Student: Which surface of the target does this minibinder cover?

Tutor: A patch of strands, with neighbouring helices and loops, on a BolA family transcriptional regulator from Snodgrassella. All structures and outcomes here are computed predictions, plausible but untested by experiment.

Student: The target sequence is: MTDIQTAIRTRLQPLAPQQLKLTDDSNLHIGHKGHRGGGHYRLLVVSDAFTGLSRLARHQKVYQLLEDLFRANNIHALSIKACTNSEYLIGNNSFYPLKES

The starting binder, our first baseline, is: GSDYDKYTPVPGEITLNGVPFEFEVLEKDGEKYATASAVSANGKSRYRINIEFDDKDDIASLFVQDPNGKLKQYKVRGEKKDNKWTFTLLKQV

The predicted pose of the binder on its target:
Amino acid sequence: MTDIQTAIRTRLQPLAPQQLKLTDDSNLHIGHKGHRGGGHYRLLVVSDAFTGLSRLARHQKVYQLLEDLFRANNIHALSIKACTNSEYLIGNNSFYPLKES
Amino acid sequence: GSDYDKYTPVPGEITLNGVPFEFEVLEKDGEKYATASAVSANGKSRYRINIEFDDKDDIASLFVQDPNGKLKQYKVRGEKKDNKWTFTLLKQV
Repeated sequence: MTDIQTAIRTRLQPLAPQQLKLTDDSNLHIGHKGHRGGGHYRLLVVSDAFTGLSRLARHQKVYQLLEDLFRANNIHALSIKACTNSEYLIGNNSFYPLKES
Repeated sequence: GSDYDKYTPVPGEITLNGVPFEFEVLEKDGEKYATASAVSANGKSRYRINIEFDDKDDIASLFVQDPNGKLKQYKVRGEKKDNKWTFTLLKQV
């Protein structure tokens, strides 16, 4: 786990996530050759803090917690799947296909 | 995991309020998503996008973060032609 991935996980702890999966997708981008801890991430965060929140509100909450990492350009781009525990347990809900570890 | 490197990157683009975004749509077995960022002409302001496709059609949700961290959500339609995605804004949500 890179220093940036650790920083992301730490900043998301106020959500008390039941599950947090973070993947560095930087090697899948056209023309990419960076190894500076990546820059394109895919995030699954499962938390009851999202209860009653729209997709937009969930994204905003995540972005606010990661604001300093975005400002420092430690994250170039971030795919976010943000669901509650009940949504995660249901599986292939409207937000994320949940067939992985 | 073992399926990570099976995503196929496909070029994609959208222009929002005069700001062009060129990116890769990552595809796996019908599942698709995209993320990207672009910097304003003065090099100081970064916009970030996240595209999440619906299960049906090539209708997707586009989330745009402005340089102040504020988010907006749009509904967009994607069209894949000649192995390239082009997205058209439908409405702001």

The first step mutates binder Glu22 to Thr and Thr35 to Asn. Does binding drop?

Tutor: No, it is predicted to climb, and both mutations enter the baseline. Thr35 rests against target Ala77, Leu78 and Ser79; Asn35 stays there and hydrogen-bonds to target His40, Ser79 and the Tyr41 backbone. Position 22 makes no lasting contact either way, so the amide's bonds are a plausible explanation, though this step cannot separate the mutations.

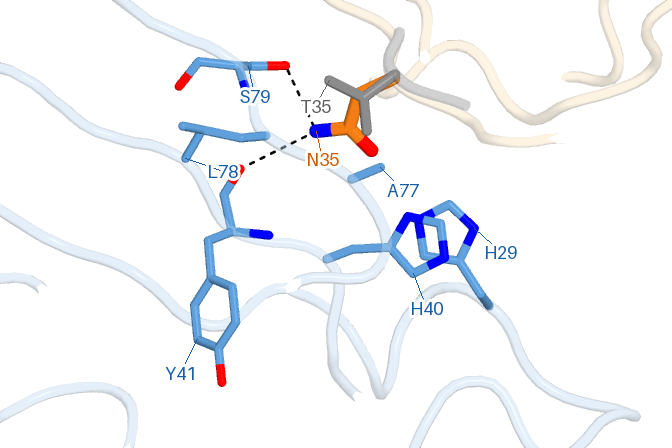
Thr35 to Asn, with the old side chain gray, the new one orange, and target residues including His40, Tyr41 and Ser79 blue. Each close-up shows one of several predicted models, with close polar atoms joined by dashes; only those that persist from model to model count as bonds in the text.

Student: Is the binder worse than the baseline after Leu71 to Tyr?

Tutor: Yes, its predicted binding is far worse, so leucine stays. Leu71 nestles against Leu56, His59, Gln60 and Tyr63 on a target helix. The variant cannot be placed reliably, leaving no contacts to explain the loss.

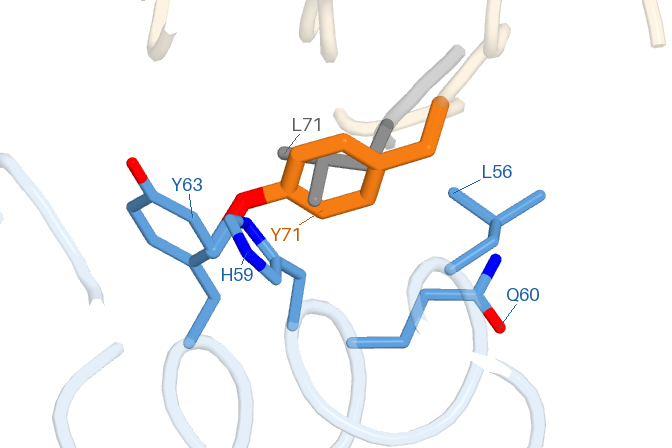
Leu71 to Tyr beside target Leu56, His59, Gln60 and Tyr63.

Student: Is the Asn50 to Asp variant a poorer binder?

Tutor: No, it is modelled as a better one and becomes the baseline. Asp50 keeps the hydrogen bond to target Ser79, adds one to the Ile80 backbone and touches Leu78. A carboxylate is a strong acceptor, which probably suits the backbone of this target strand.

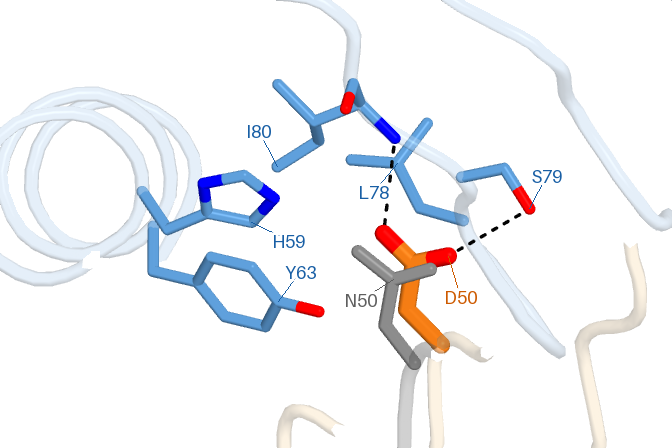
Asn50 to Asp near target Leu78, Ser79 and Ile80.

Student: Judge Glu52 to Gln with Gln65 to Leu: does binding drop?

Tutor: No, predicted binding holds steady, and the baseline stands. Position 52 trades its salt bridge with target Arg55 for hydrogen bonds to Arg55, Lys81 and the Ile80 backbone. Leu65 reaches target Phe70 as well as Tyr63. Gains and losses may cancel.

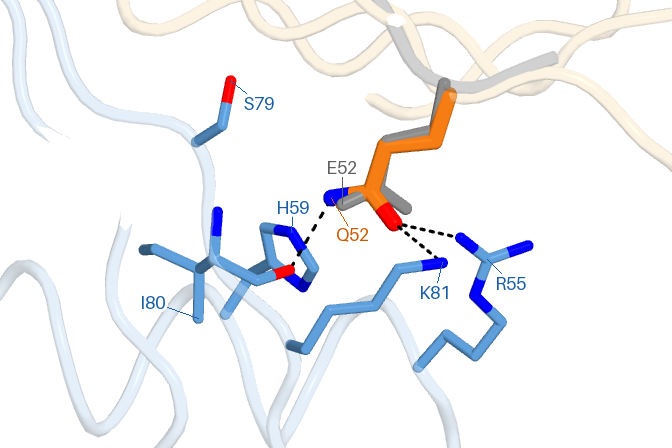
Glu52 to Gln near target Arg55, Ile80 and Lys81.

Student: Does it bind worse after Glu24 to Asn and Glu52 to Gln?

Tutor: Yes, far worse in the prediction, so neither is kept. Glu24 leans on target His29, which Asn24 only grazes, and Gln52 touches target Arg55 without the salt bridge. The binder shifts, and its Leu26 leaves target Asp25. Neither mutation can be blamed alone.

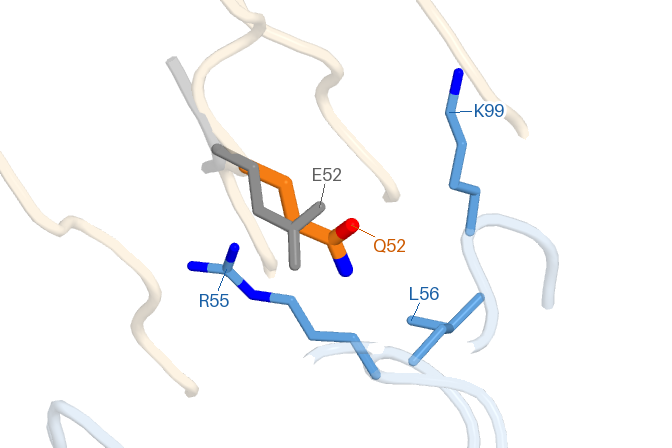
Glu52 to Gln near target Arg55 and Leu56, with the old binder laid onto the new pose.

Student: Does Glu52 to Gln with Leu71 to Tyr make a poorer binder?

Tutor: Yes, a far poorer one is predicted, and both are discarded. Gln52 swaps the bridge to target Arg55 for a bond to the Ile80 backbone, while Tyr71 misses target His59. Binder Arg48 also loses its bonds to target Asn73 and the Ile75 backbone.

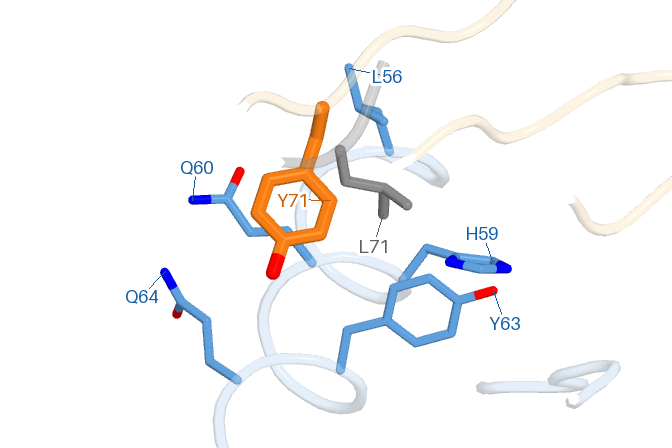
Leu71 to Tyr among target Leu56, His59, Gln60 and Tyr63.

Student: Judge Leu71 to Tyr alone, now that the binder has Asp50: does binding drop?

Tutor: Yes, computed binding drops steeply, and Leu71 remains. Tyrosine keeps target Gln60 and Tyr63 but loses Leu56 and His59. In this setting, the larger ring seems to fit the helix less well.

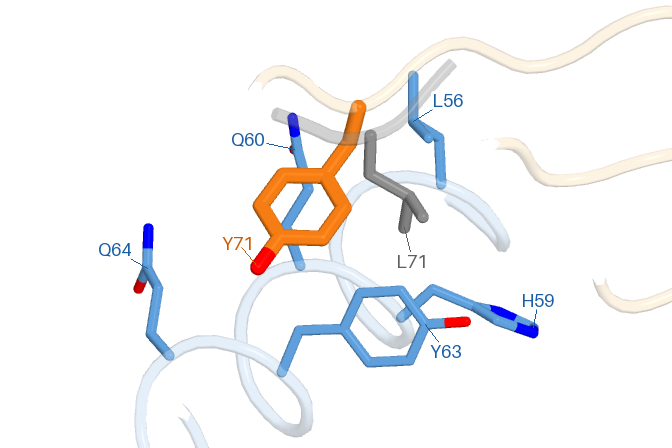
Leu71 to Tyr with target Leu56, His59, Gln60 and Tyr63.

Student: Is it worse than the baseline after Glu24 to Asn plus Leu71 to Tyr?

Tutor: Yes, it is expected to bind worse, so the pair is left behind. Asn24 exchanges contact with target His29 for a hydrogen bond to the Leu28 backbone. Tyr71 again lacks target Leu56 and His59, the likelier cost.

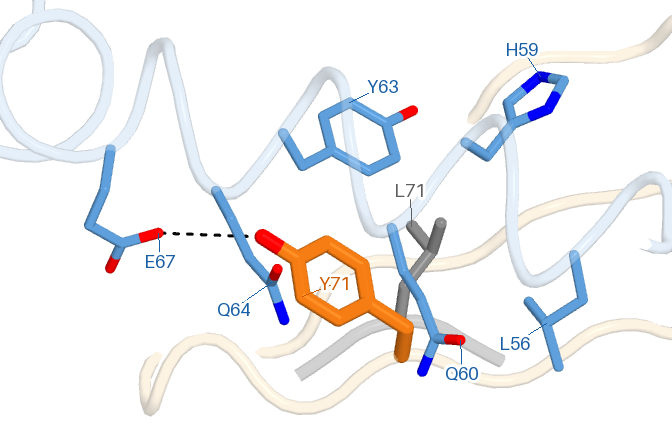
Leu71 to Tyr near target Leu56, His59, Gln60 and Tyr63.

Student: Is Glu24 to Asn by itself a poorer binder?

Tutor: No, it is predicted to be equivalent, and the baseline keeps glutamate. The same exchange of target His29 for the Leu28 backbone looks like an even trade, which points to Tyr71 for the previous loss.

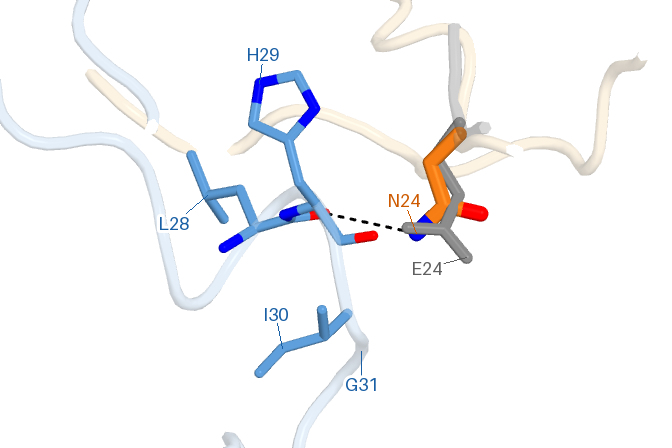
Glu24 to Asn beside target Leu28 and His29.

Student: Judge Tyr33 to Phe with Ala34 to Lys: does binding drop?

Tutor: Yes, modelled binding falls sharply, and neither carries forward. Tyr33 hydrogen-bonds to target Asp25 and Arg42, whereas Phe33, lacking the hydroxyl, finds no stable contact. Position 34 only skims the target either way. The binder shifts, and its Asn35 loses the bonds to target His40 and Tyr41. The hydroxyl may be an anchor, though the lysine could also be responsible.

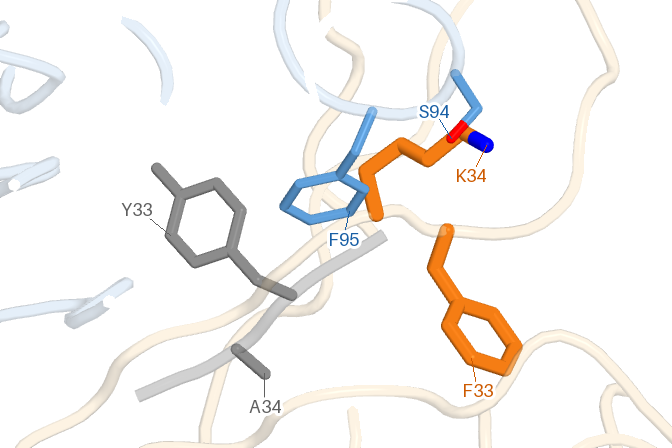
Tyr33 to Phe and Ala34 to Lys with target Ser94 and Phe95, the old binder laid onto the new pose.

Student: Does it bind worse after Asn35 to Thr and Leu71 to Ile?

Tutor: Yes, the prediction is worse, so the baseline holds. Thr35 still hydrogen-bonds to target His40, but not to Ser79 or the Tyr41 backbone, and Ile71 loses target His59. Both side chains branch close to the backbone, which may limit their reach.

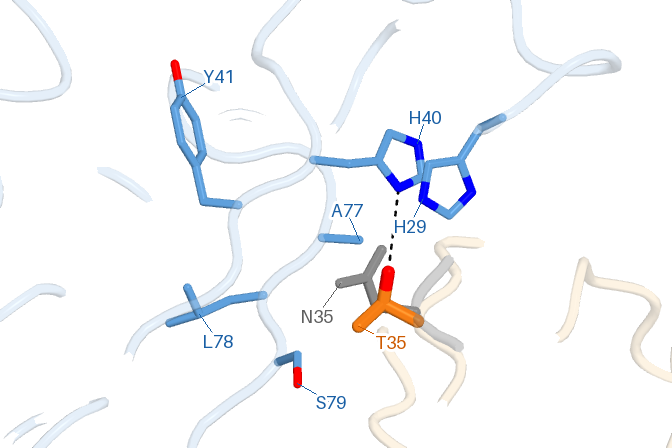
Asn35 to Thr near target His40, Tyr41 and Ser79.

Student: Is the Lys72 to Arg variant a poorer binder?

Tutor: No, it is computed to be equivalent, and is not adopted. Either positive side chain merely brushes target Leu56. Binder Tyr33 loses its hydrogen bond to target Arg42, apparently at little cost.

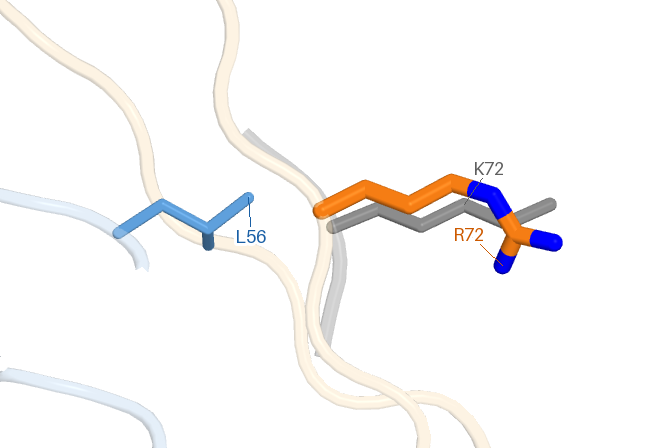
Lys72 to Arg beside target Leu56.

Student: Judge Tyr33 to Asn with Arg48 to Asn: does binding drop?

Tutor: Yes, a large drop is predicted, and both are rejected. The long Arg48 lies against target Phe70 and hydrogen-bonds to Asn73 and the backbones of Phe70, Ile75 and His76. The shorter Asn48 bonds instead to target Tyr63 and the Leu78 backbone, while Asn33 lets go of target Asp25 and Arg42. The binder shifts, and either loss could be the cause.

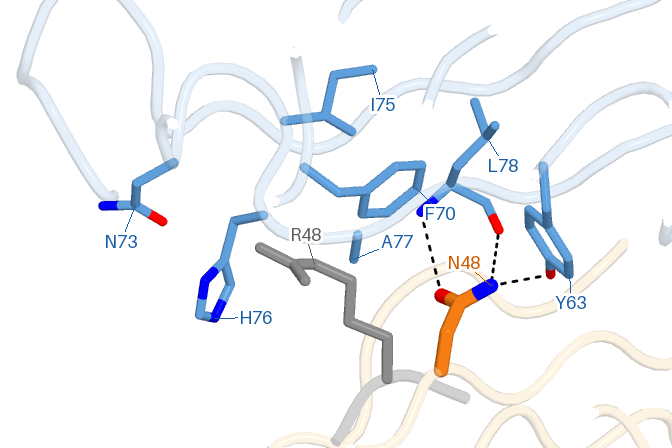
Arg48 to Asn among target Tyr63, Phe70, Asn73, Ile75 and His76.

Student: Is it worse than the baseline after Gln65 to Leu and Leu71 to Tyr?

Tutor: No, it is predicted to bind better, and both join the baseline. Gln65 touches target Tyr63; the nonpolar Leu65 adds Phe70. Tyr71 gives up target Leu56 but now keeps His59 alongside Gln60 and Tyr63, and its backbone bonds to Gln60. Since tyrosine alone fares badly, Leu65 probably helps the ring settle against the helix.

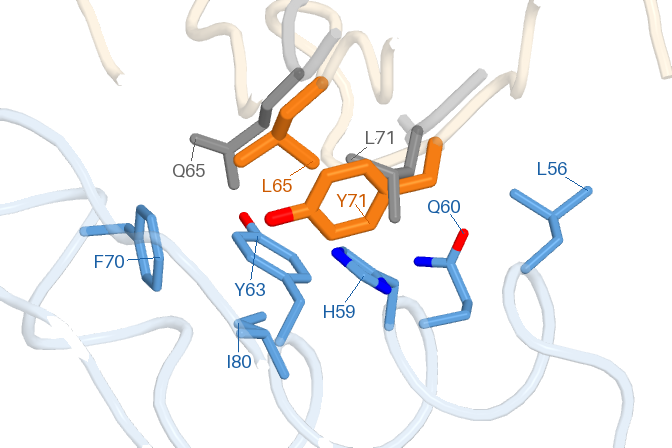
Gln65 to Leu and Leu71 to Tyr with target His59, Gln60, Tyr63 and Phe70.

Student: Does Asp50 to His with Glu52 to Thr make a poorer binder?

Tutor: Yes, far poorer by prediction, so both acids stay. In the baseline, Asp50 hydrogen-bonds to target His59, Ser79 and the Ile80 backbone, while Glu52 now hardly reaches the target. The variant has no trustworthy placement, so disruption of Asp50's bonds by the bulkier histidine is only a guess.

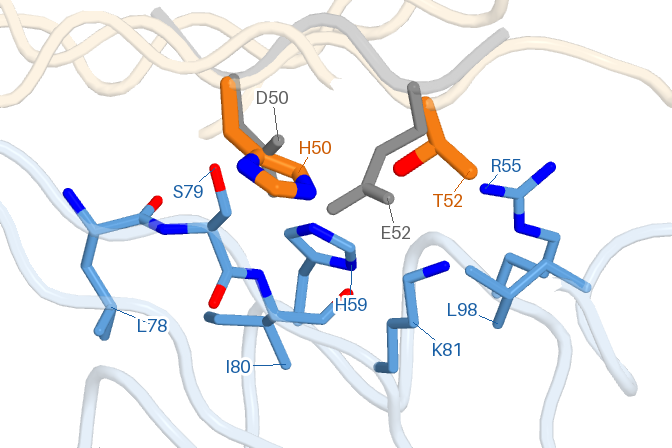
Asp50 to His and Glu52 to Thr near target Arg55, His59, Ser79 and Ile80, with the variant laid onto the earlier design's pose.

Student: Judge Glu31 to Asp with Tyr71 to Leu: does binding drop?

Tutor: Yes, predicted binding drops, and the baseline is unchanged. Position 31 loses only a glancing touch of target Ser94. Leu71 regains target Leu56, but binder Gln73 loses it, and binder Asp50 no longer bonds to target His59. Tyrosine may be preferable once Leu65 is present, though Asp31 could contribute.

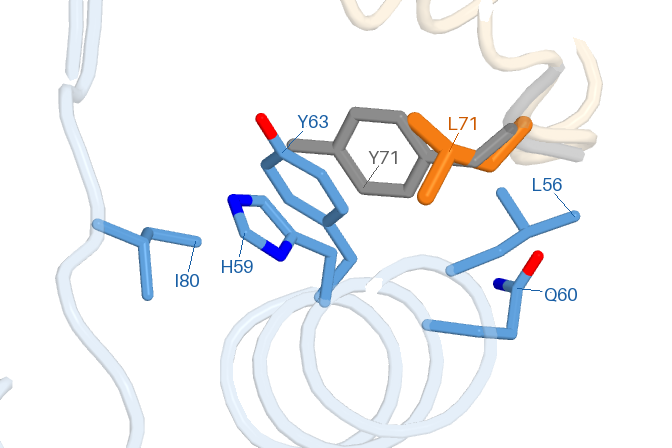
Tyr71 to Leu near target Leu56, His59, Gln60 and Tyr63.

Student: Does it bind worse after Leu26 to Ser?

Tutor: No, it is expected to bind about the same, and the baseline retains leucine. Leu26 sits against target Asp25 and Leu28, whereas the small serine just grazes Leu28. Binder Tyr7 also stops packing against target Arg42. These contacts seem dispensable.

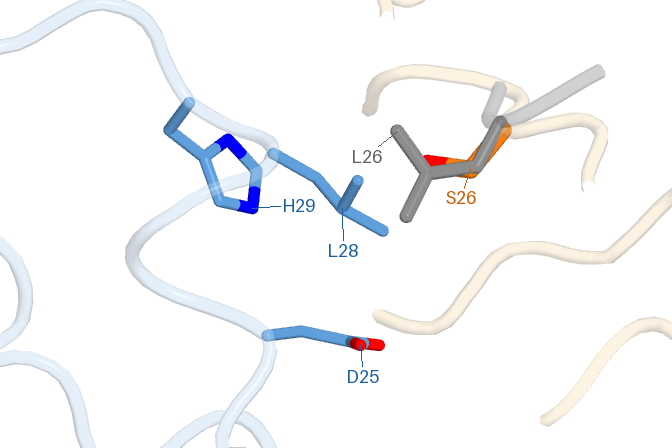
Leu26 to Ser beside target Asp25, Leu28 and His29.

Student: Which design is best overall?

Tutor: The one carrying Glu22 to Thr, Thr35 to Asn, Asn50 to Asp, Gln65 to Leu and Leu71 to Tyr. It is predicted to bind far better than the start, with a confidently modelled interface. Its sequence is: GSDYDKYTPVPGEITLNGVPFTFEVLEKDGEKYANASAVSANGKSRYRIDIEFDDKDDIASLFVLDPNGKYKQYKVRGEKKDNKWTFTLLKQV

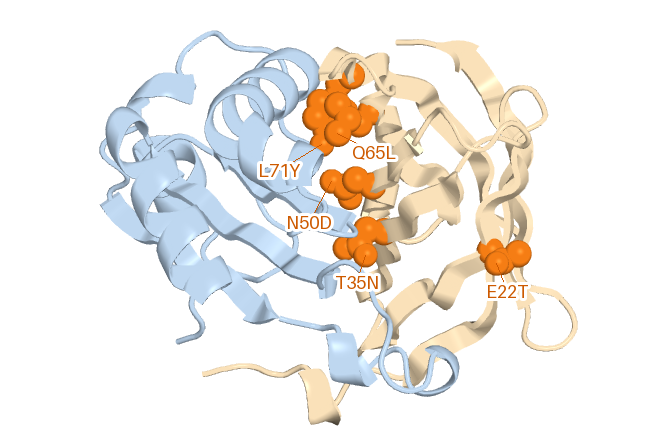
The whole final complex, with the target pale blue, the binder pale orange, and side chains that differ from the start as orange spheres.

Student: What does this target want from a binder?

Tutor: Along the target's strands, the predictions favor short hydrogen-bonding side chains: binder Asn35 for target His40, Tyr41 and Ser79, and binder Asp50 for target Ser79 and Ile80. Against the helical surface, they favor nonpolar and aromatic packing from binder Phe63, Leu65 and Tyr71. They also favor keeping binder Tyr33, with its hydroxyl at target Asp25, and binder Arg48, reaching the target backbone around Ile75, although that evidence comes from paired mutations.

Binder positions 24, 26 and 72 tolerate the single mutations tried. The predictions argue against Tyr71 without Leu65, against replacing the acids at 50 and 52 together, and against pairing Asn24 with Gln52.